A surface that mixes exposed aromatic and aliphatic side chains with acidic and basic ones poses a chemical problem: a binder must cover the greasy parts while satisfying the polar groups it takes out of water. Here that surface belongs to MJ1514, a putative gamma-glutamylcyclotransferase from Methanocaldococcus jannaschii, and the binder is an antibody Fv.

Target sequence: MEYVFVYGSLRKGFWNHEPYLKNSKFIGKGKTKEKYAMYVNIIPYVVENEKISHIVGEVYEVDEKTLKRIDCLEGHPDYYRRKKVSIILDSGKEIEAWLYFYPESCGILVESGDYKDYRG

Starting Fv: VH: QVQLQQSGPRLVRPSQTLSLTCAISGDSIDSEYSLWSWIRQSPSRGLEWLGRTYYIRRWQNDYAVSVKSRITVNPDTSRNQFTLQLNSVTPEDTALYYCAREELLRKYLTLAYWGQGTLVTVSS VL: QSALTQPASVSGSPGQSITISCTGTSSDGGYVKRASWYQQHPDKAPKVLLYDVSYRPSGVSSRFSGSKSGNTASLTISGLQAEDQADYHCSSLDKGFNPVFGGGTKLTVL

Backbone model:
Amino acid sequence: MEYVFVYGSLRKGFWNHEPYLKNSKFIGKGKTKEKYAMYVNIIPYVVENEKISHIVGEVYEVDEKTLKRIDCLEGHPDYYRRKKVSIILDSGKEIEAWLYFYPESCGILVESGDYKDYRG
Amino acid sequence: QVQLQQSGPRLVRPSQTLSLTCAISGDSIDSEYSLWSWIRQSPSRGLEWLGRTYYIRRWQNDYAVSVKSRITVNPDTSRNQFTLQLNSVTPEDTALYYCAREELLRKYLTLAYWGQGTLVTVSS
Amino acid sequence: QSALTQPASVSGSPGQSITISCTGTSSDGGYVKRASWYQQHPDKAPKVLLYDVSYRPSGVSSRFSGSKSGNTASLTISGLQAEDQADYHCSSLDKGFNPVFGGGTKLTVL
């Protein structure tokens, strides 16, 4: 079992949540402990080397089969690279979870780090 | 099965507005994160993506730099269709126009479904 | 002035393998690292063959394969058949995730 931090289409209420995470245990909402940058160009990406905001998202506990399916969705390791990062849950608990990083900044900066705040 | 059916005039005079319609069946235009595009094809420029409309929290548009001053792509949810308007056309806008549905696969946008094409001639 | 360069034409005989190249021509042009390929028969709309370099949609023959090396993506058609005679377009996404296309390649099966 692995923890995955999702910040885009896999979040509850977004179009990839049901196909990939409906059977996975929700751990909690939270933010990354470290600052990164979220850009949106149709879909969101997090850029590791820009320190703008704590990224807002959700942590799920996933089995190995589900993690492999998410890796395919995200293009890992060929395009997106996942790394374990510290997440501060809304409860205050700190947990390590996989986060998918994108190598290039492109699109509109979402200064809050929350994809829900993207307006276009 | 998603199908795209195009309609619109085949002859447009210079300086007028080119207008085309794409009717959608087998899917809804406001379905979650579907993107609806126009592409044209000419012997001199090949395939050229023109623009799109899509709904993510609100209706949004992206347009190719080459036409962005002249183009509008609009959804019509009541008729389940979307339109292309290209203003101030010249003979260089003569092309075979396609509508298409883009799909997001592996975080990559693919033009997965295409209309039948409409040849539009711009001449006096 | 296309961001993606393809040969204008290629030819092959039935049963052969052929390869069509697609090379990025601008630092700000097409993103050839994640190229896609479209097949277009005369008087028909293009049909996607490959996306994200090498991935085939359901229903596309395994005779079509893709690869990349550096700044060049390649489409390979093995076991060439008469019905493969068509135009082939490479495509990529620019920095704004907008499609850009190569000039197209006419494949003739002799």

All structures and outcomes below are computed predictions, not measurements. Antibody residues carry H: or L: for the heavy or light chain, and target residues have no prefix. Numbering is sequential along each chain.

## Design 1: H:I56Y/L:G96L

Applied to the starting Fv, H:I56Y/L:G96L gives a slight predicted gain. In CDR-H2, H:Ile56 rests against Ile42, whereas the longer tyrosine lies against Tyr118 and hydrogen-bonds to the Tyr115 backbone. In CDR-L3, L:Leu96 keeps glycine's main-chain hydrogen bond to Asn41. Either substitution could be responsible, and both carry forward as the current lead.

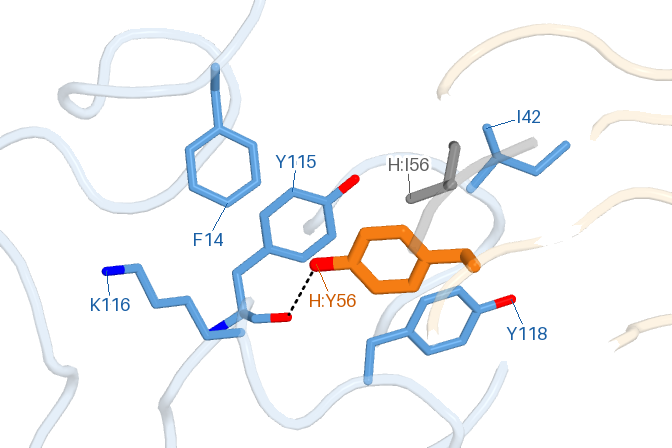
H:I56Y near Ile42, Tyr115 and Tyr118, with the old side chain gray, the new one orange and target residues blue. These views use one predicted model apiece and draw its polar contacts as dashes; the discussion ignores those that don't recur across predictions.

## Design 2: L:G30R

L:G30R leaves predicted binding about the same. The CDR-L1 glycine has no steady partner, while arginine forms a salt bridge with Glu104 and hydrogen bonds with Tyr79 and the Asp78 backbone. The cost of desolvating and ordering a flexible side chain may cancel these additions. The current lead stays.

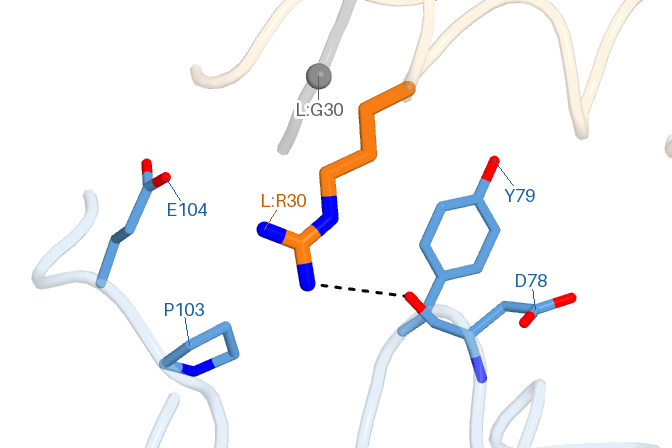
L:G30R beside Asp78, Tyr79 and Glu104.

## Design 3: H:Q60H/L:F97R

The model is indifferent to H:Q60H/L:F97R, so neither is kept. H:His60 settles against Gly120, which glutamine only grazes. In CDR-L3, L:Phe97 covers Ile42 and Ile43; arginine retains Ile43 and hydrogen-bonds to Tyr80 and the Asn41 backbone. Polar contacts may be compensating for lost hydrophobic cover.

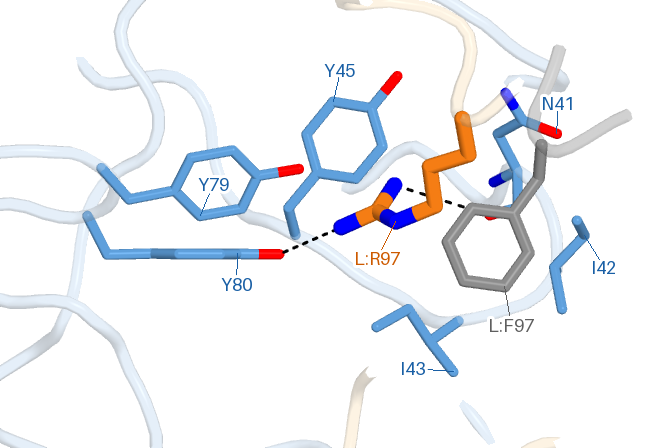
L:F97R among Asn41, Ile42, Ile43 and Tyr80.

## Design 4: H:Y56I

The reversion H:Y56I is neutral in the prediction and is not adopted. The pose shifts, and isoleucine meets Trp15 in place of tyrosine's partners, Tyr115 and Tyr118. Tyrosine therefore looks dispensable, which hints that L:G96L contributes to the first gain, although that gain is too small to assign firmly.

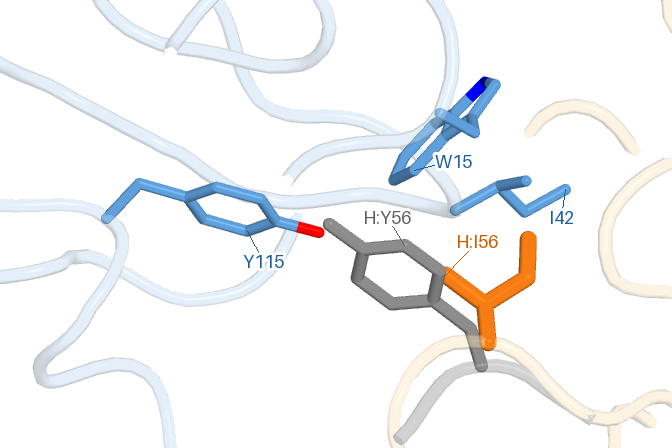
H:Y56I near Trp15, Ile42 and Tyr115, with the old binder laid onto the new pose.

## Design 5: L:K95F

With L:K95F, the Fv is less likely to bind, by the model. The CDR-L3 lysine only brushes Asn41 and Cys106. Phenylalanine bonds to Asn41 through its backbone, which needs no aromatic ring. Elsewhere, H:Leu35 leaves Ile42 and L:Arg34 leaves Tyr79, but new polar contacts appear, so the cause is unclear. Lysine stays.

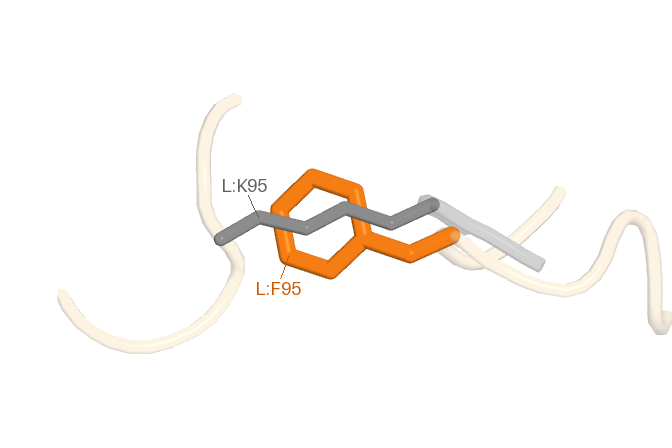
L:K95F, with no target residue close enough to be drawn.

## Design 6: H:R58G

H:R58G brings a predicted loss and is dropped. In CDR-H2, H:Arg58 lies along Arg119 and hydrogen-bonds to its backbone, while glycine makes no lasting contact. The loss may reflect those missing interactions, a loop loosened by glycine, or both.

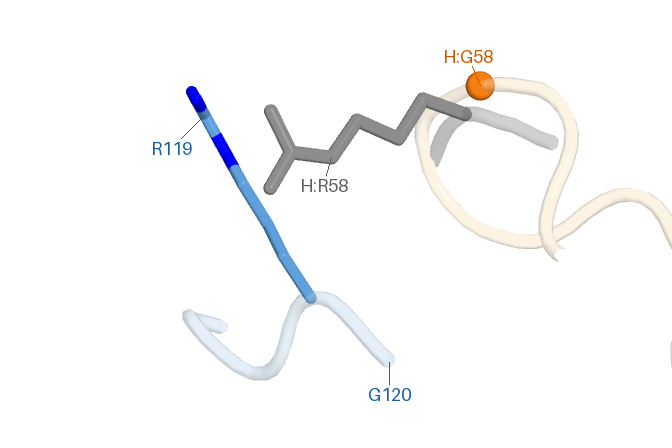
H:R58G next to Arg119 and Gly120.

## Design 7: H:R52I/H:R58Y/H:R106Y

A large predicted loss follows H:R52I/H:R58Y/H:R106Y, and the model cannot place the Fv reliably. In the current lead, H:Arg52 skims Ile42 and H:Arg58 holds Arg119. H:Arg106, in CDR-H3, bonds through its main chain to Trp15 and Asn16, touches Leu73, and donates hydrogen bonds to Tyr20 and the Cys72 backbone. Tyrosine probably cannot reproduce that network, but any of the substitutions could contribute. All are discarded.

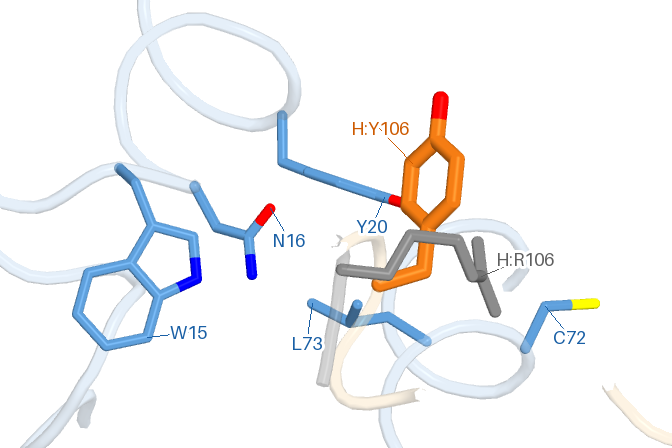
H:R106Y with Trp15, Asn16, Tyr20, Cys72 and Leu73.

## Design 8: H:R57Y

On its own, H:R57Y makes binding far less likely, by the model. H:Arg57 runs alongside Lys116 and hydrogen-bonds to its backbone; with tyrosine, no dependable pose emerges. A flexible hydrogen-bond donor plausibly suits the carbonyls of this short helix better than a rigid ring does. Arginine is retained.

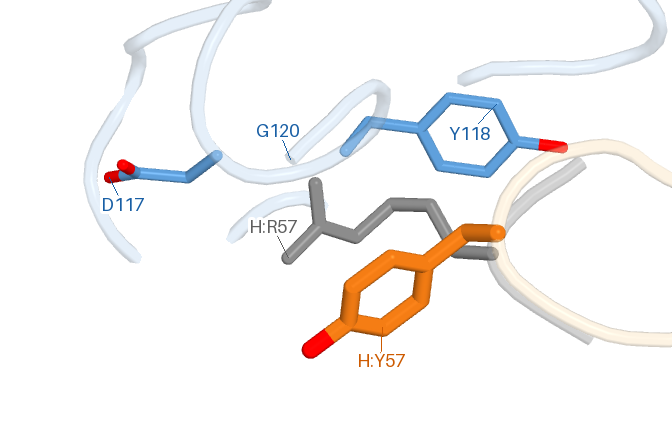
H:R57Y near Asp117, Tyr118 and Gly120, with the old binder laid onto the new pose.

## Design 9: H:L109F/L:Y55M/L:F97N

H:L109F/L:Y55M/L:F97N produces a large predicted loss and leaves the pose uncertain. Beforehand, H:Leu109 and L:Tyr55 make only glancing contact with Ile42 and Cys72, respectively, while L:Phe97 covers Ile42 and Ile43. Small, polar asparagine would shield those isoleucines poorly, though the other substitutions may also disturb their loops. The current lead stands.

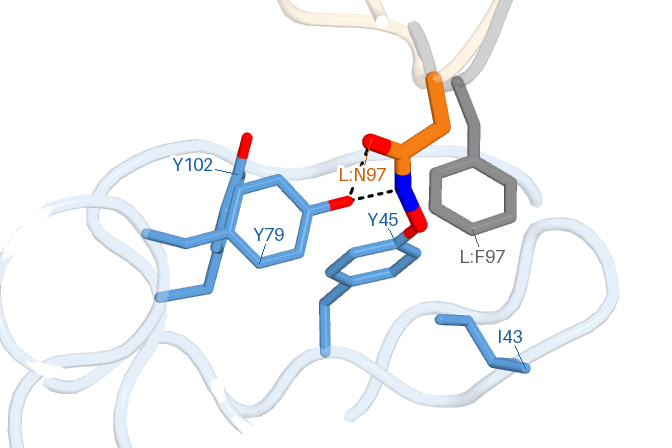
L:F97N near Ile43, Tyr45, Tyr79 and Tyr102, with the old binder laid onto the new pose.

## Design 10: L:K33L

L:K33L yields a slight predicted gain and joins the current lead. Neither residue at this CDR-L1 position contacts the target steadily. However, neighbouring L:Val32 now meets Asp78 and Tyr79, and H:Gln60 hydrogen-bonds to Tyr118. The effect is probably indirect, perhaps through the way the loop sits.

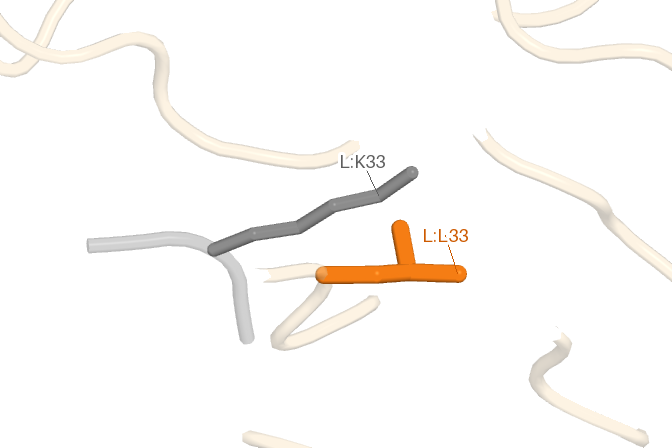
L:K33L, with the old binder laid onto the new pose and no target residue close enough to be drawn.

## Design 11: H:L104I

Predicted binding hardly moves with H:L104I. The CDR-H3 leucine touches Trp15, Ile42 and Ile43, and its isomer keeps Trp15 and Ile42. This hydrophobic patch seems to tolerate different branching, but leucine remains in the current lead.

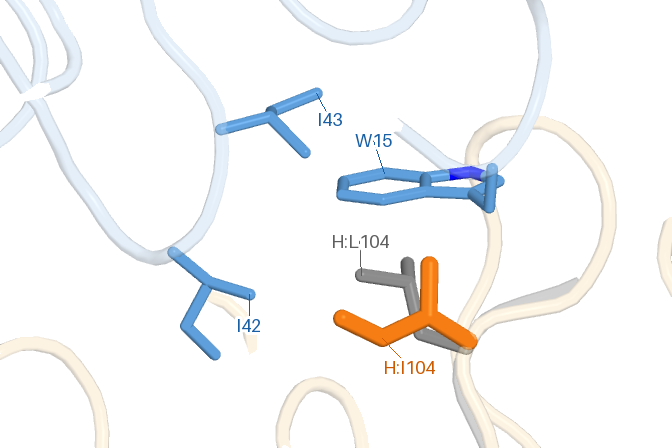
H:L104I against Trp15, Ile42 and Ile43.

## Design 12: H:Y56M/H:K107M/L:G30N

H:Y56M/H:K107M/L:G30N comes out level in the model and is not carried forward. H:Met56 keeps Tyr118 and adds Ile42, while L:Asn30 just reaches Glu104. In CDR-H3, H:Met107 loses lysine's salt bridge to Glu74 but preserves its contacts with Ile43, Leu73 and Tyr80. Lysine's hydrocarbon stem may thus matter more than its charge, unless the other substitutions mask a loss.

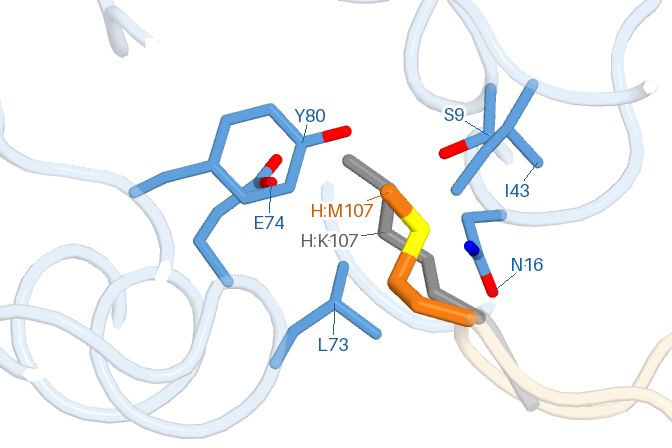
H:K107M among Ile43, Leu73, Glu74 and Tyr80.

## Design 13: H:Y56I/H:Q60N/L:L96N

By the model, H:Y56I/H:Q60N/L:L96N is more likely to bind, and it becomes the current lead. H:Ile56 keeps Tyr118 and adds Arg119, which H:Tyr33 now touches too. The shorter H:Asn60 gives up the hydrogen bond to Tyr118, and L:Asn96 preserves the main-chain bond to Asn41. A closer fit around Arg119 may help, but no substitution can take sole credit, and H:Y56I alone is neutral in design 4.

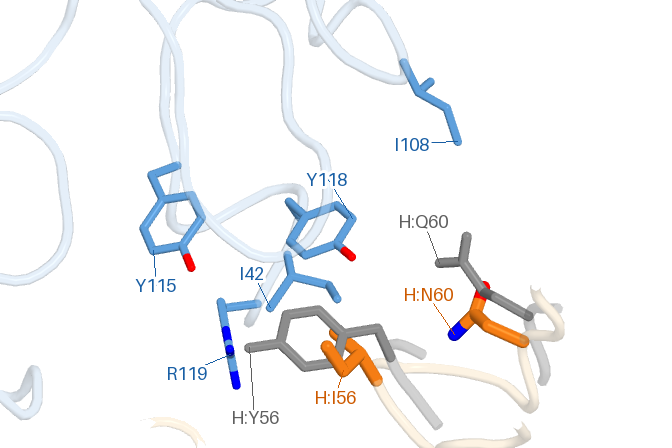
H:Y56I/H:Q60N near Ile42, Tyr115, Tyr118 and Arg119.

## Design 14: L:A35I/L:F97R

L:A35I/L:F97R causes a large predicted loss and is rejected. Neither alanine nor isoleucine at L:35 has a steady target contact. L:Arg97 still covers Ile42 and Ile43 and adds a bond to the Asn41 backbone. Yet the pose shifts: H:Tyr33 leaves Trp15 and Arg119, H:Tyr54 leaves Ile42, and H:Arg57 approaches the like charge of Arg119. Since L:F97R is tolerated in design 3, extra bulk at L:35 is a suspect, though the backgrounds differ.

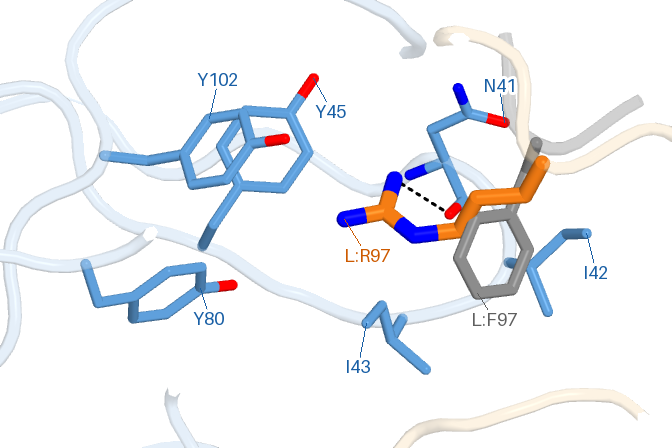
L:F97R beside Asn41, Ile42, Ile43 and Tyr80.

## What the predictions favor

The best Fv is design 13, which differs from the start by H:Q60N/L:K33L/L:G96N. Its accumulated predicted gain is large, and the model is moderately confident in its interface.

Final Fv: VH: QVQLQQSGPRLVRPSQTLSLTCAISGDSIDSEYSLWSWIRQSPSRGLEWLGRTYYIRRWNNDYAVSVKSRITVNPDTSRNQFTLQLNSVTPEDTALYYCAREELLRKYLTLAYWGQGTLVTVSS VL: QSALTQPASVSGSPGQSITISCTGTSSDGGYVLRASWYQQHPDKAPKVLLYDVSYRPSGVSSRFSGSKSGNTASLTISGLQAEDQADYHCSSLDKNFNPVFGGGTKLTVL

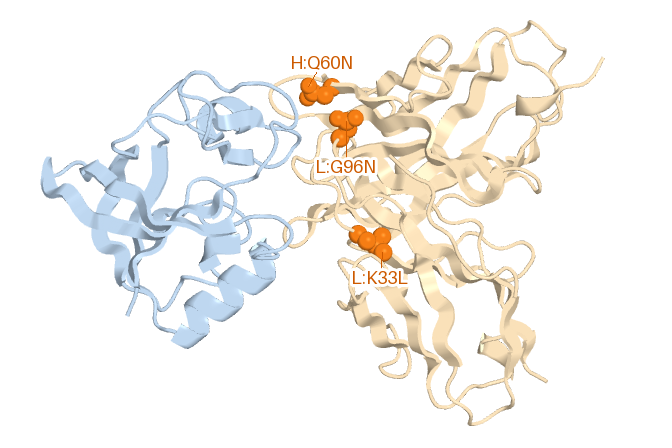
The whole final complex, with the target pale blue, the binder pale orange and side chains that differ from the start as orange spheres.

The predictions favor hydrophobic cover for Trp15, Ile42 and Ile43, supplied by aromatic H:Tyr33, H:Tyr54 and L:Phe97 and by leucine or isoleucine at H:104. Around this patch they favor long side chains: H:Arg57 bonding to the helix backbone near Asp117, H:Arg106 bridging Tyr20 and Cys72, and lysine, or possibly methionine, at H:107 lying across Ile43, Leu73 and Tyr80. CDR-L1 covers Asp78 and Tyr79, with leucine slightly preferred to lysine at L:33, while framework L:Lys68 pairs with Asp78.

Position H:56 accepts several largely hydrophobic side chains, and L:96 holds Asn41 through its backbone. The asparagines at H:60 and L:96 are supported only as part of a combination.

The model disfavors tyrosine at H:57, glycine at H:58 and phenylalanine at L:95, each tested alone. Replacing H:Arg106, putting a small polar residue at L:97 or enlarging L:Ala35 also looks risky, though each comes with other substitutions. Extra hydrogen bonds and salt bridges are not enough by themselves to give a predicted gain.